Substitutions in a nanobody designed against an SCP-2 sterol transfer family protein

The target was an SCP-2 sterol transfer family protein from Actinomycetes, or possibly one domain of it.

Target sequence: MAVNTDFEELKQAIASGSKDDLLAYISGYDGGGDALLDTVFRSMPGYFRPEKAQGQQADFQYRITTDTGVREYFVRVADGVCEAGPGTVENPRVTMSVKLPEFLRLLTGKINGMQAFLTGKVRLSGDMFYATKFENWFDRP

Starting nanobody, numbered sequentially along the chain: EVQLVESGGGLVQAGGSLRLSCVASGIISGNLNIAWYRQPPGNERDWVATIADRRITYADSVKGRFTVSRDNAKNTLYLQMNSLEPEDTATYYCWDILDQIWGQGTLVTVSS

Folding the sequences together gives this model.
Amino acid sequence: MAVNTDFEELKQAIASGSKDDLLAYISGYDGGGDALLDTVFRSMPGYFRPEKAQGQQADFQYRITTDTGVREYFVRVADGVCEAGPGTVENPRVTMSVKLPEFLRLLTGKINGMQAFLTGKVRLSGDMFYATKFENWFDRP
Amino acid sequence: EVQLVESGGGLVQAGGSLRLSCVASGIISGNLNIAWYRQPPGNERDWVATIADRRITYADSVKGRFTVSRDNAKNTLYLQMNSLEPEDTATYYCWDILDQIWGQGTLVTVSS
């Protein structure tokens, strides 16, 4: 599946290192941060590499704070298939709570996930060892 | 590099209690950030509880029965396990989040 080119501008805003550039990108996105977030999760299965998961299964829950409040998204991997979208899953292996700008920096690899956890930029609940494995199943945008 | 040693495992009857210890040694930079895991016989390793940056969280299956505490003077984490059930039978491990180091484990067997 071809990677969605909508993220090239996001990557440029993050690569500049300017927090203002990233915030401007978010606020200027059509539909704002909420719409951007919907697009990110809709695109997530396209980054999934089934050969890296090797038959493993996981549900990951994201609680992401935007300017309108907390939005819930899931990513589910089972049977070599990735599904992602808005909503909640029962008994997720890991739950991540994070603000939208930090989530985008994590997604693109600008900041390290475990270091972000240890410094309080993200909150992780659940199986953190499994979270390190889960990240390896996806390419970065 | 941190080294972790668990202890306190043993045989206990259902409804009983045990306290496990996780002793850290070696080069320790900053606060200990540790998670407890358990591996039931024939199954994969399951998360039990985490203590990191003053925050303690628990798996739903152990909430209200297990309590984590820390003794910084001894570089030791404790897992107090109450109201034990046969399903709690497992080898219990501690895992250092920063260095991603496992202990050797301590076996807990809960009999009917």

All structures and binding outcomes here are computed predictions, with no affinity measurements behind them.

Step 1. Arg55Ile replaced a CDR2 arginine that lay against the target's Arg123, placing like charges close together. The substitution was predicted to boost binding and was carried forward. Ile55 made no lasting contact with the target, so the benefit probably came from relieving electrostatic repulsion.

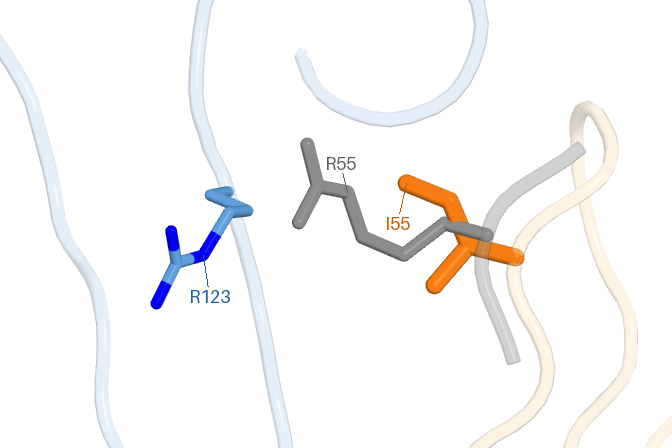
Arg55Ile beside target Arg123, with the old side chain in gray, the new one in orange and target residues in blue. Throughout, dashed lines are the polar contacts of just the one model drawn; some don't hold up in repeat predictions, and the text doesn't count them.

Step 2. Asp53Arg reversed the charge of a CDR2 residue that had no stable contact with the target. Predicted binding rose again, and the substitution was kept. Arg53 rested on the target's helical Leu118, and the nanobody's Ile97 gained contact with target Met114. Arginine's long, flexible hydrocarbon stem plausibly suited a leucine surface better than a short carboxylate did.

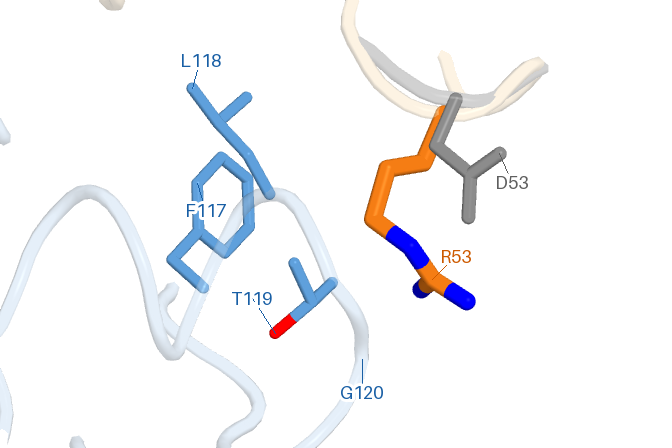
Asp53Arg with target Phe117, Leu118, Thr119 and Gly120.

Step 3. Ile97Leu moved the branch point of a CDR3 side chain that touched target Met114, Phe117 and Leu118. Predicted binding was essentially unchanged, and isoleucine stayed. Leu97 still met Met114 and Phe117, though not Leu118, suggesting that either aliphatic isomer could serve this hydrophobic patch.

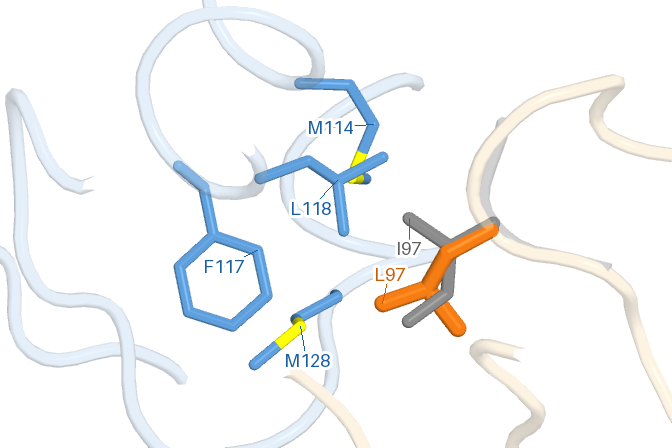
Ile97Leu with target Met114, Phe117, Leu118 and Met128.

Step 4. Ile28Thr introduced a hydroxyl group at a CDR1 position with no persistent target contact. It made little difference to predicted binding and was not adopted. Thr28 also stayed clear of the target, which probably explains the indifference.

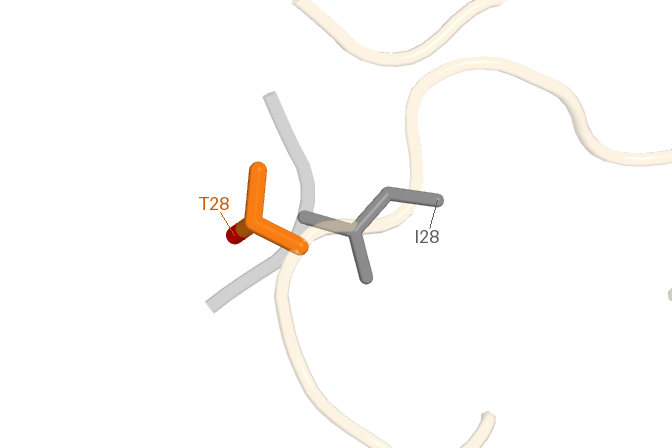
Ile28Thr, with no target residue near enough to be drawn.

Step 5. Ile97Trp put an indole ring in place of the nanobody isoleucine that lay on target Met114, Phe117 and Leu118. This was predicted to diminish binding sharply, and it was discarded. The complex could not be modelled with confidence, so no new contacts could be assigned. Since leucine had been tolerated, tryptophan may simply have been too bulky.

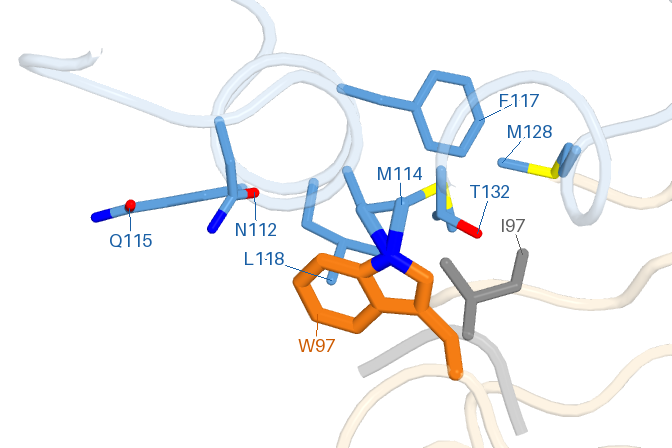
Ile97Trp amid target residues including Met114, Phe117, Leu118 and Met128.

Step 6. Trp95Ile/Gln100Ile altered two CDR3 residues: Trp95 lay against target Met128 and Phe129, while Gln100 only grazed target Met114 and Thr132. Together they were predicted to diminish binding severely and were dropped. No reliable binding arrangement emerged. Losing the broad indole surface was a plausible cause, but the two effects could not be separated.

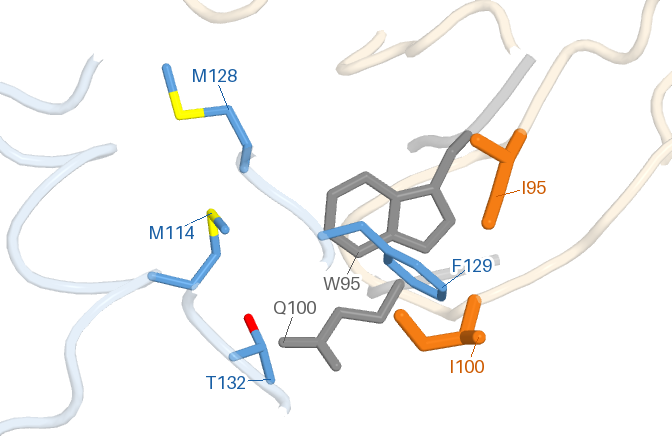
Trp95Ile/Gln100Ile with target Met114, Met128, Phe129 and Thr132.

Step 7. Gln100Tyr changed only the nanobody glutamine that brushed target Met114 and Thr132. Predicted binding fell steeply, and glutamine was retained. With the position of the nanobody uncertain, contacts offered no explanation. A rigid ring may have fitted poorly at this margin, and the result cautioned against blaming the previous loss on position 95 alone.

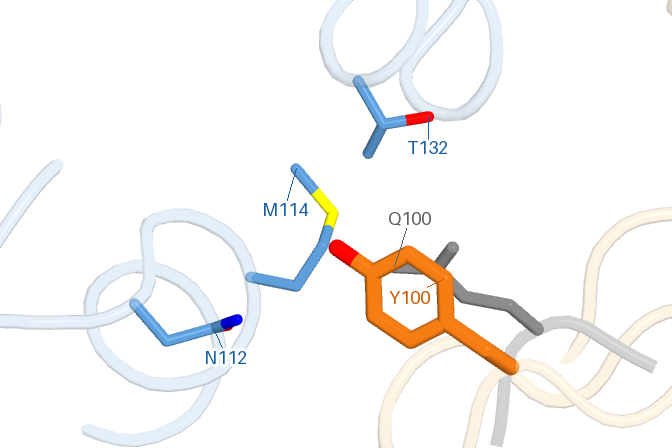
Gln100Tyr with target Asn112, Met114 and Thr132.

Step 8. Arg53Asn/Ile97Thr placed shorter, polar residues at two nanobody positions, the first touching target Leu118 and the second Met114, Phe117 and Leu118. The pair was predicted to diminish binding greatly relative to the best design so far and was set aside. The model gave no dependable complex. Both substitutions removed hydrocarbon surface facing the same helix, and either could have been responsible.

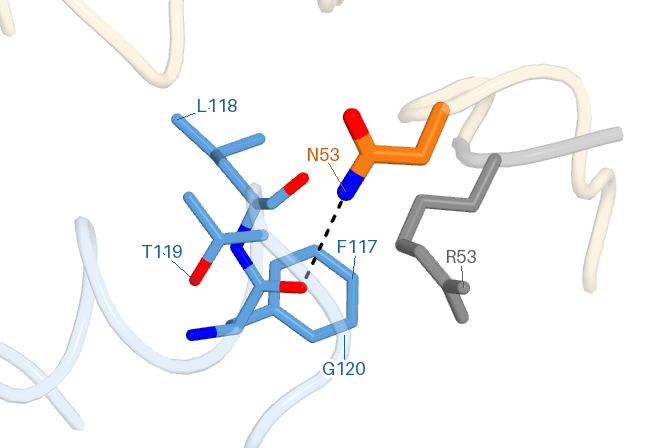
Arg53Asn with target Phe117, Leu118, Thr119 and Gly120.

Step 9. Arg54Gly/Thr57Gln changed two CDR2 residues, neither of which had maintained contact with the target. The combination was predicted to boost binding and became the best design so far. Gly54 made no stable contact, but Gln57 hydrogen-bonded to the backbone of target Leu124 and Gly126 and lay against Ser125. Its longer reach and amide group appeared well suited to this strand and the adjoining loop, although Gly54 may also have contributed by removing a charge or freeing the nanobody's backbone.

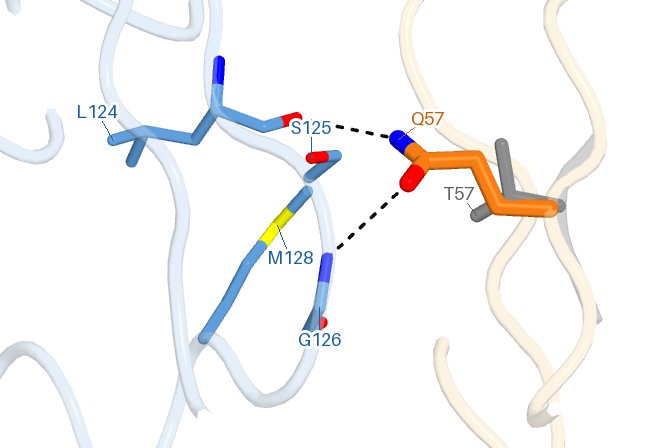
Thr57Gln with target Leu124, Ser125, Gly126 and Met128.

Step 10. Ala52Leu enlarged a small CDR2 side chain that sat on target Phe117. A large drop in binding was predicted, so alanine stayed. Leu52 reached target Met128 as well as Phe117, but the nanobody's Asn33 and Ile97 both lost contact with target Leu118. The added bulk probably acted as a wedge, displacing neighbouring loops from the helix.

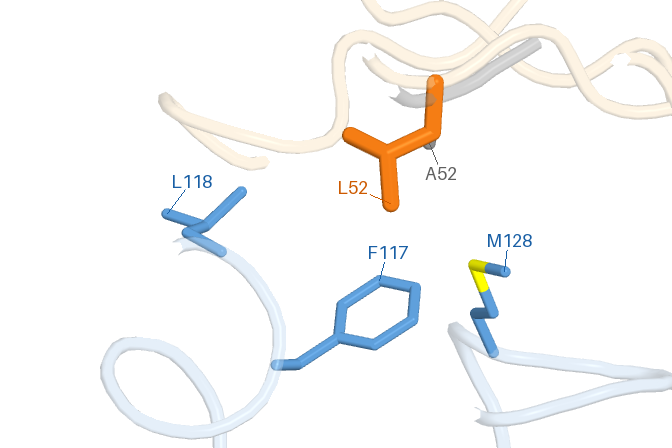
Ala52Leu with target Phe117, Leu118 and Met128.

Step 11. Ala52Met/Trp95Ser lengthened the nanobody residue on target Phe117 and shortened the one on target Met128 and Phe129. This variant was predicted to diminish binding drastically and was rejected. It yielded no trustworthy bound structure. Crowding at position 52 would agree with the leucine result, while serine would strip away the packing at position 95, but their shares remained unresolved.

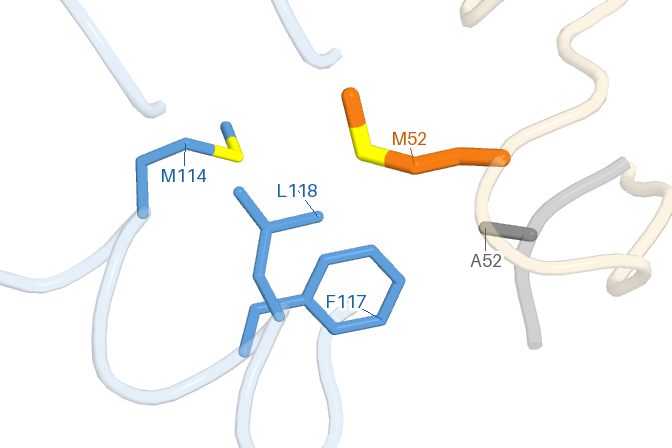
Ala52Met with target Met114, Phe117 and Leu118.

Step 12. Asn33Arg/Ile97Leu changed a CDR1 and a CDR3 residue, both of which touched target Leu118 in the best design so far. Predicted binding remained about level, and neither substitution was kept. Arg33 preserved the Leu118 contact, whereas Leu97 met target Met114 and Phe117 instead. Because Ile97Leu had earlier been neutral alone, arginine also seemed tolerated, perhaps because its stem could lie on the leucine with its charge pointing away.

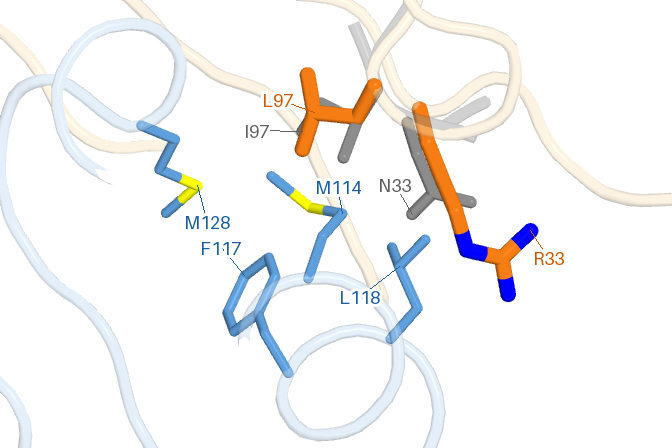
Asn33Arg/Ile97Leu with target Met114, Phe117, Leu118 and Met128.

Step 13. Leu98Phe made an aromatic residue of the CDR3 leucine resting on target Leu118. No appreciable change in binding was predicted, and leucine remained. Phe98 kept the same partner, suggesting that this position had room for a ring but gained nothing from it.

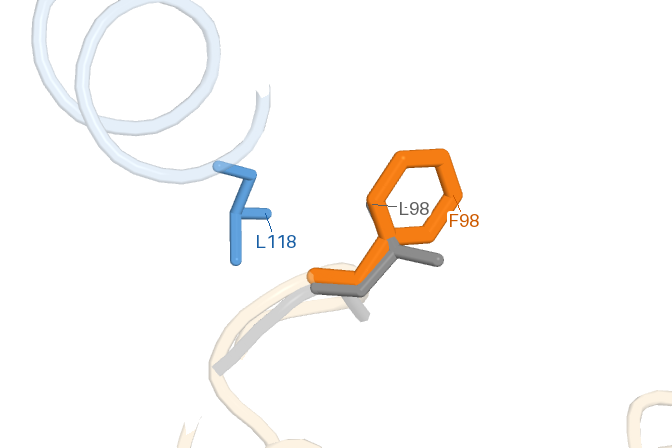
Leu98Phe with target Leu118.

Step 14. Gln57Met replaced the nanobody amide that hydrogen-bonded to the backbone of target Leu124 and Gly126 and touched Ser125. It was predicted to diminish binding and was not retained. Met57 lay against target Ser125 and Met128, but the hydrogen bonds were gone. As the two side chains are similar in length, the loss suggested that glutamine's polar tip mattered more than extra hydrophobic contact.

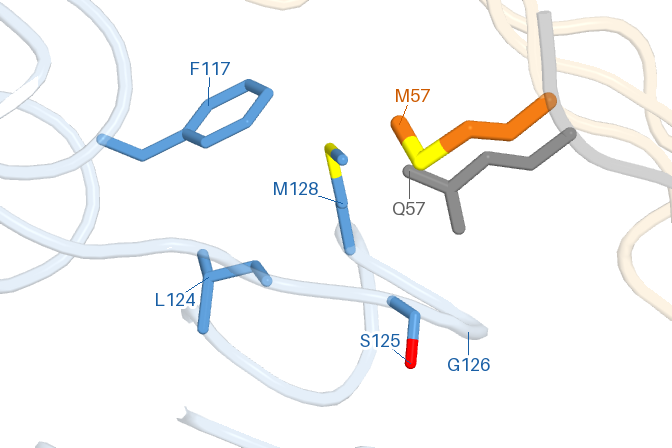
Gln57Met with target Phe117, Leu124, Ser125, Gly126 and Met128.

Step 15. Asn33Asp/Leu98Phe changed two nanobody residues that both touched target Leu118. Predicted binding was much diminished, and the pair was abandoned. Both new side chains still touched Leu118, so the contacts did not explain the loss. Leu98Phe alone had been neutral, however, which implicated Asp33. A short carboxylate may be costly to shield from water beside leucine, unlike neutral asparagine or long, flexible arginine.

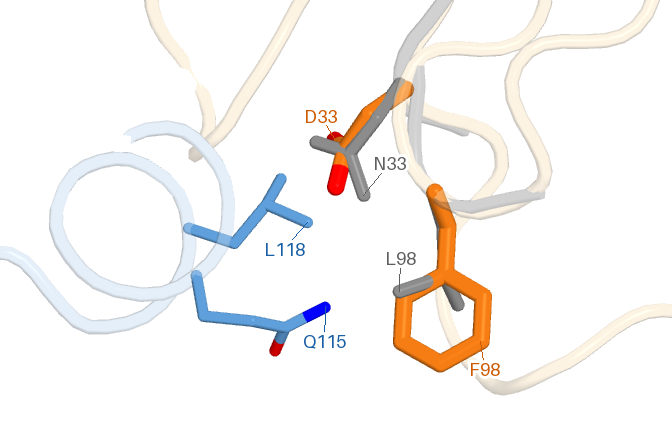
Asn33Asp/Leu98Phe with target Gln115 and Leu118.

Step 16. Gln57Pro/Ile97Phe replaced the nanobody glutamine that engaged target Leu124, Ser125 and Gly126, along with the isoleucine on target Leu118. The prediction was for greatly diminished binding, and both substitutions were discarded. No convincing complex was obtained. Proline could not reproduce the side-chain hydrogen bonds, and phenylalanine may have crowded position 97 as suspected for tryptophan, but neither was tested alone.

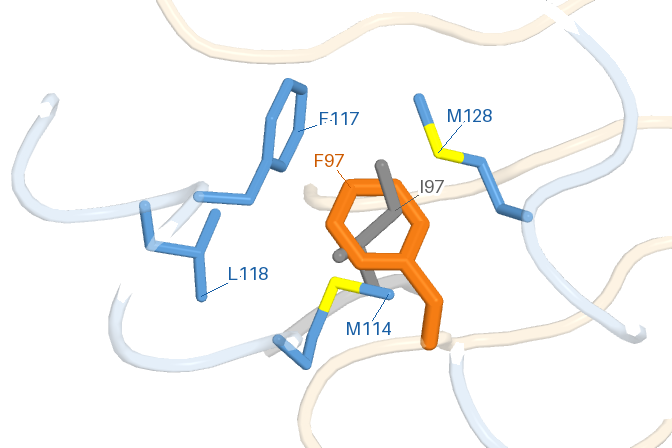
Ile97Phe with target Met114, Phe117, Leu118 and Met128.

Step 17. Arg53Tyr exchanged the flexible CDR2 side chain on target Leu118 for an aromatic one. This was predicted to diminish binding substantially, so arginine was kept. Tyr53 touched target Phe117 and Leu118 and hydrogen-bonded to the Leu118 backbone. Meanwhile, the nanobody's Gln57 lost its hydrogen bond to target Gly126, and its Ile97 lost contact with Leu118. The rigid ring apparently gained local contacts at the expense of the wider fit.

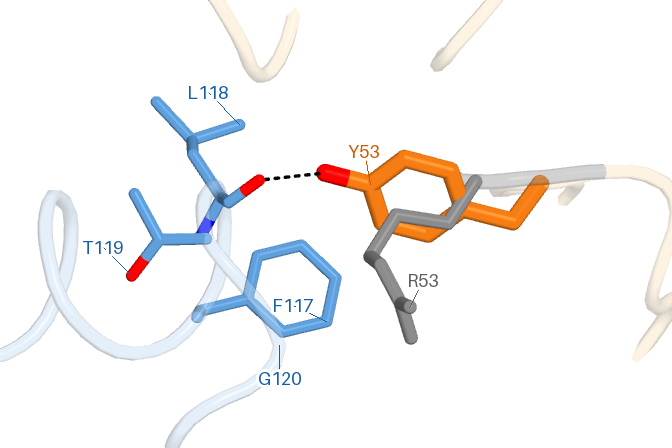
Arg53Tyr with target Phe117, Leu118, Thr119 and Gly120.

The best design overall came from step 9 and carried Asp53Arg/Arg54Gly/Arg55Ile/Thr57Gln, all in CDR2. Together these were predicted to boost binding greatly over the starting nanobody, although confidence in the modelled interface was only moderate.

Final nanobody: EVQLVESGGGLVQAGGSLRLSCVASGIISGNLNIAWYRQPPGNERDWVATIARGIIQYADSVKGRFTVSRDNAKNTLYLQMNSLEPEDTATYYCWDILDQIWGQGTLVTVSS

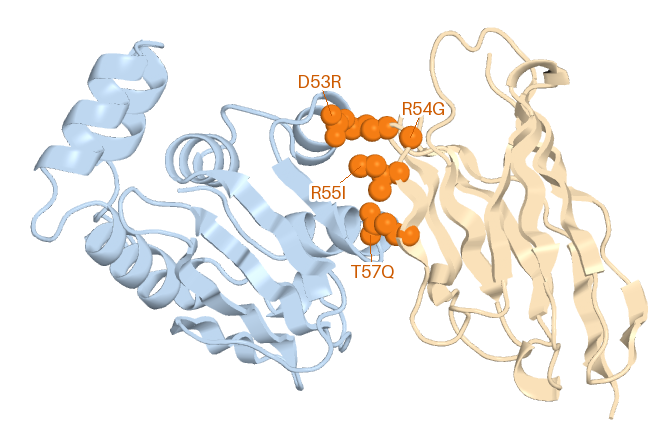
The final complex, with the target in pale blue, the nanobody in pale orange and side chains differing from the start as orange spheres.

The predictions favored a binder that covered the target's helical Phe117 and Leu118 with closely fitted side chains. On the nanobody, that meant a small alanine at 52, a flexible arginine at 53, isoleucine or leucine at 97, leucine or phenylalanine at 98, and asparagine or apparently arginine at 33. Gln57 supplied an amide for the target backbone at Leu124 and Gly126.

The remaining interface lay around target residues 126 to 129. The nanobody's Trp95 covered Met128 and Phe129, its Thr50 touched Met128, its Trp47 met Gly126 and Asp127, and its Trp102 met Phe129. Its Tyr37 lay against Asp127 and Phe129, hydrogen-bonding to the former and to the latter's backbone. Of these, only Trp95 was varied, and never alone, so the case for this largely aromatic surface rested mainly on the modelled structure.

The predictions disfavored positive charge at nanobody position 55 beside target Arg123, aspartate at 33 or 53, loss of the amide at 57, added bulk at 52, tryptophan at 97, and tyrosine at 53 or 100. Larger side chains that won new contacts were still predicted to diminish binding when existing contacts elsewhere were lost.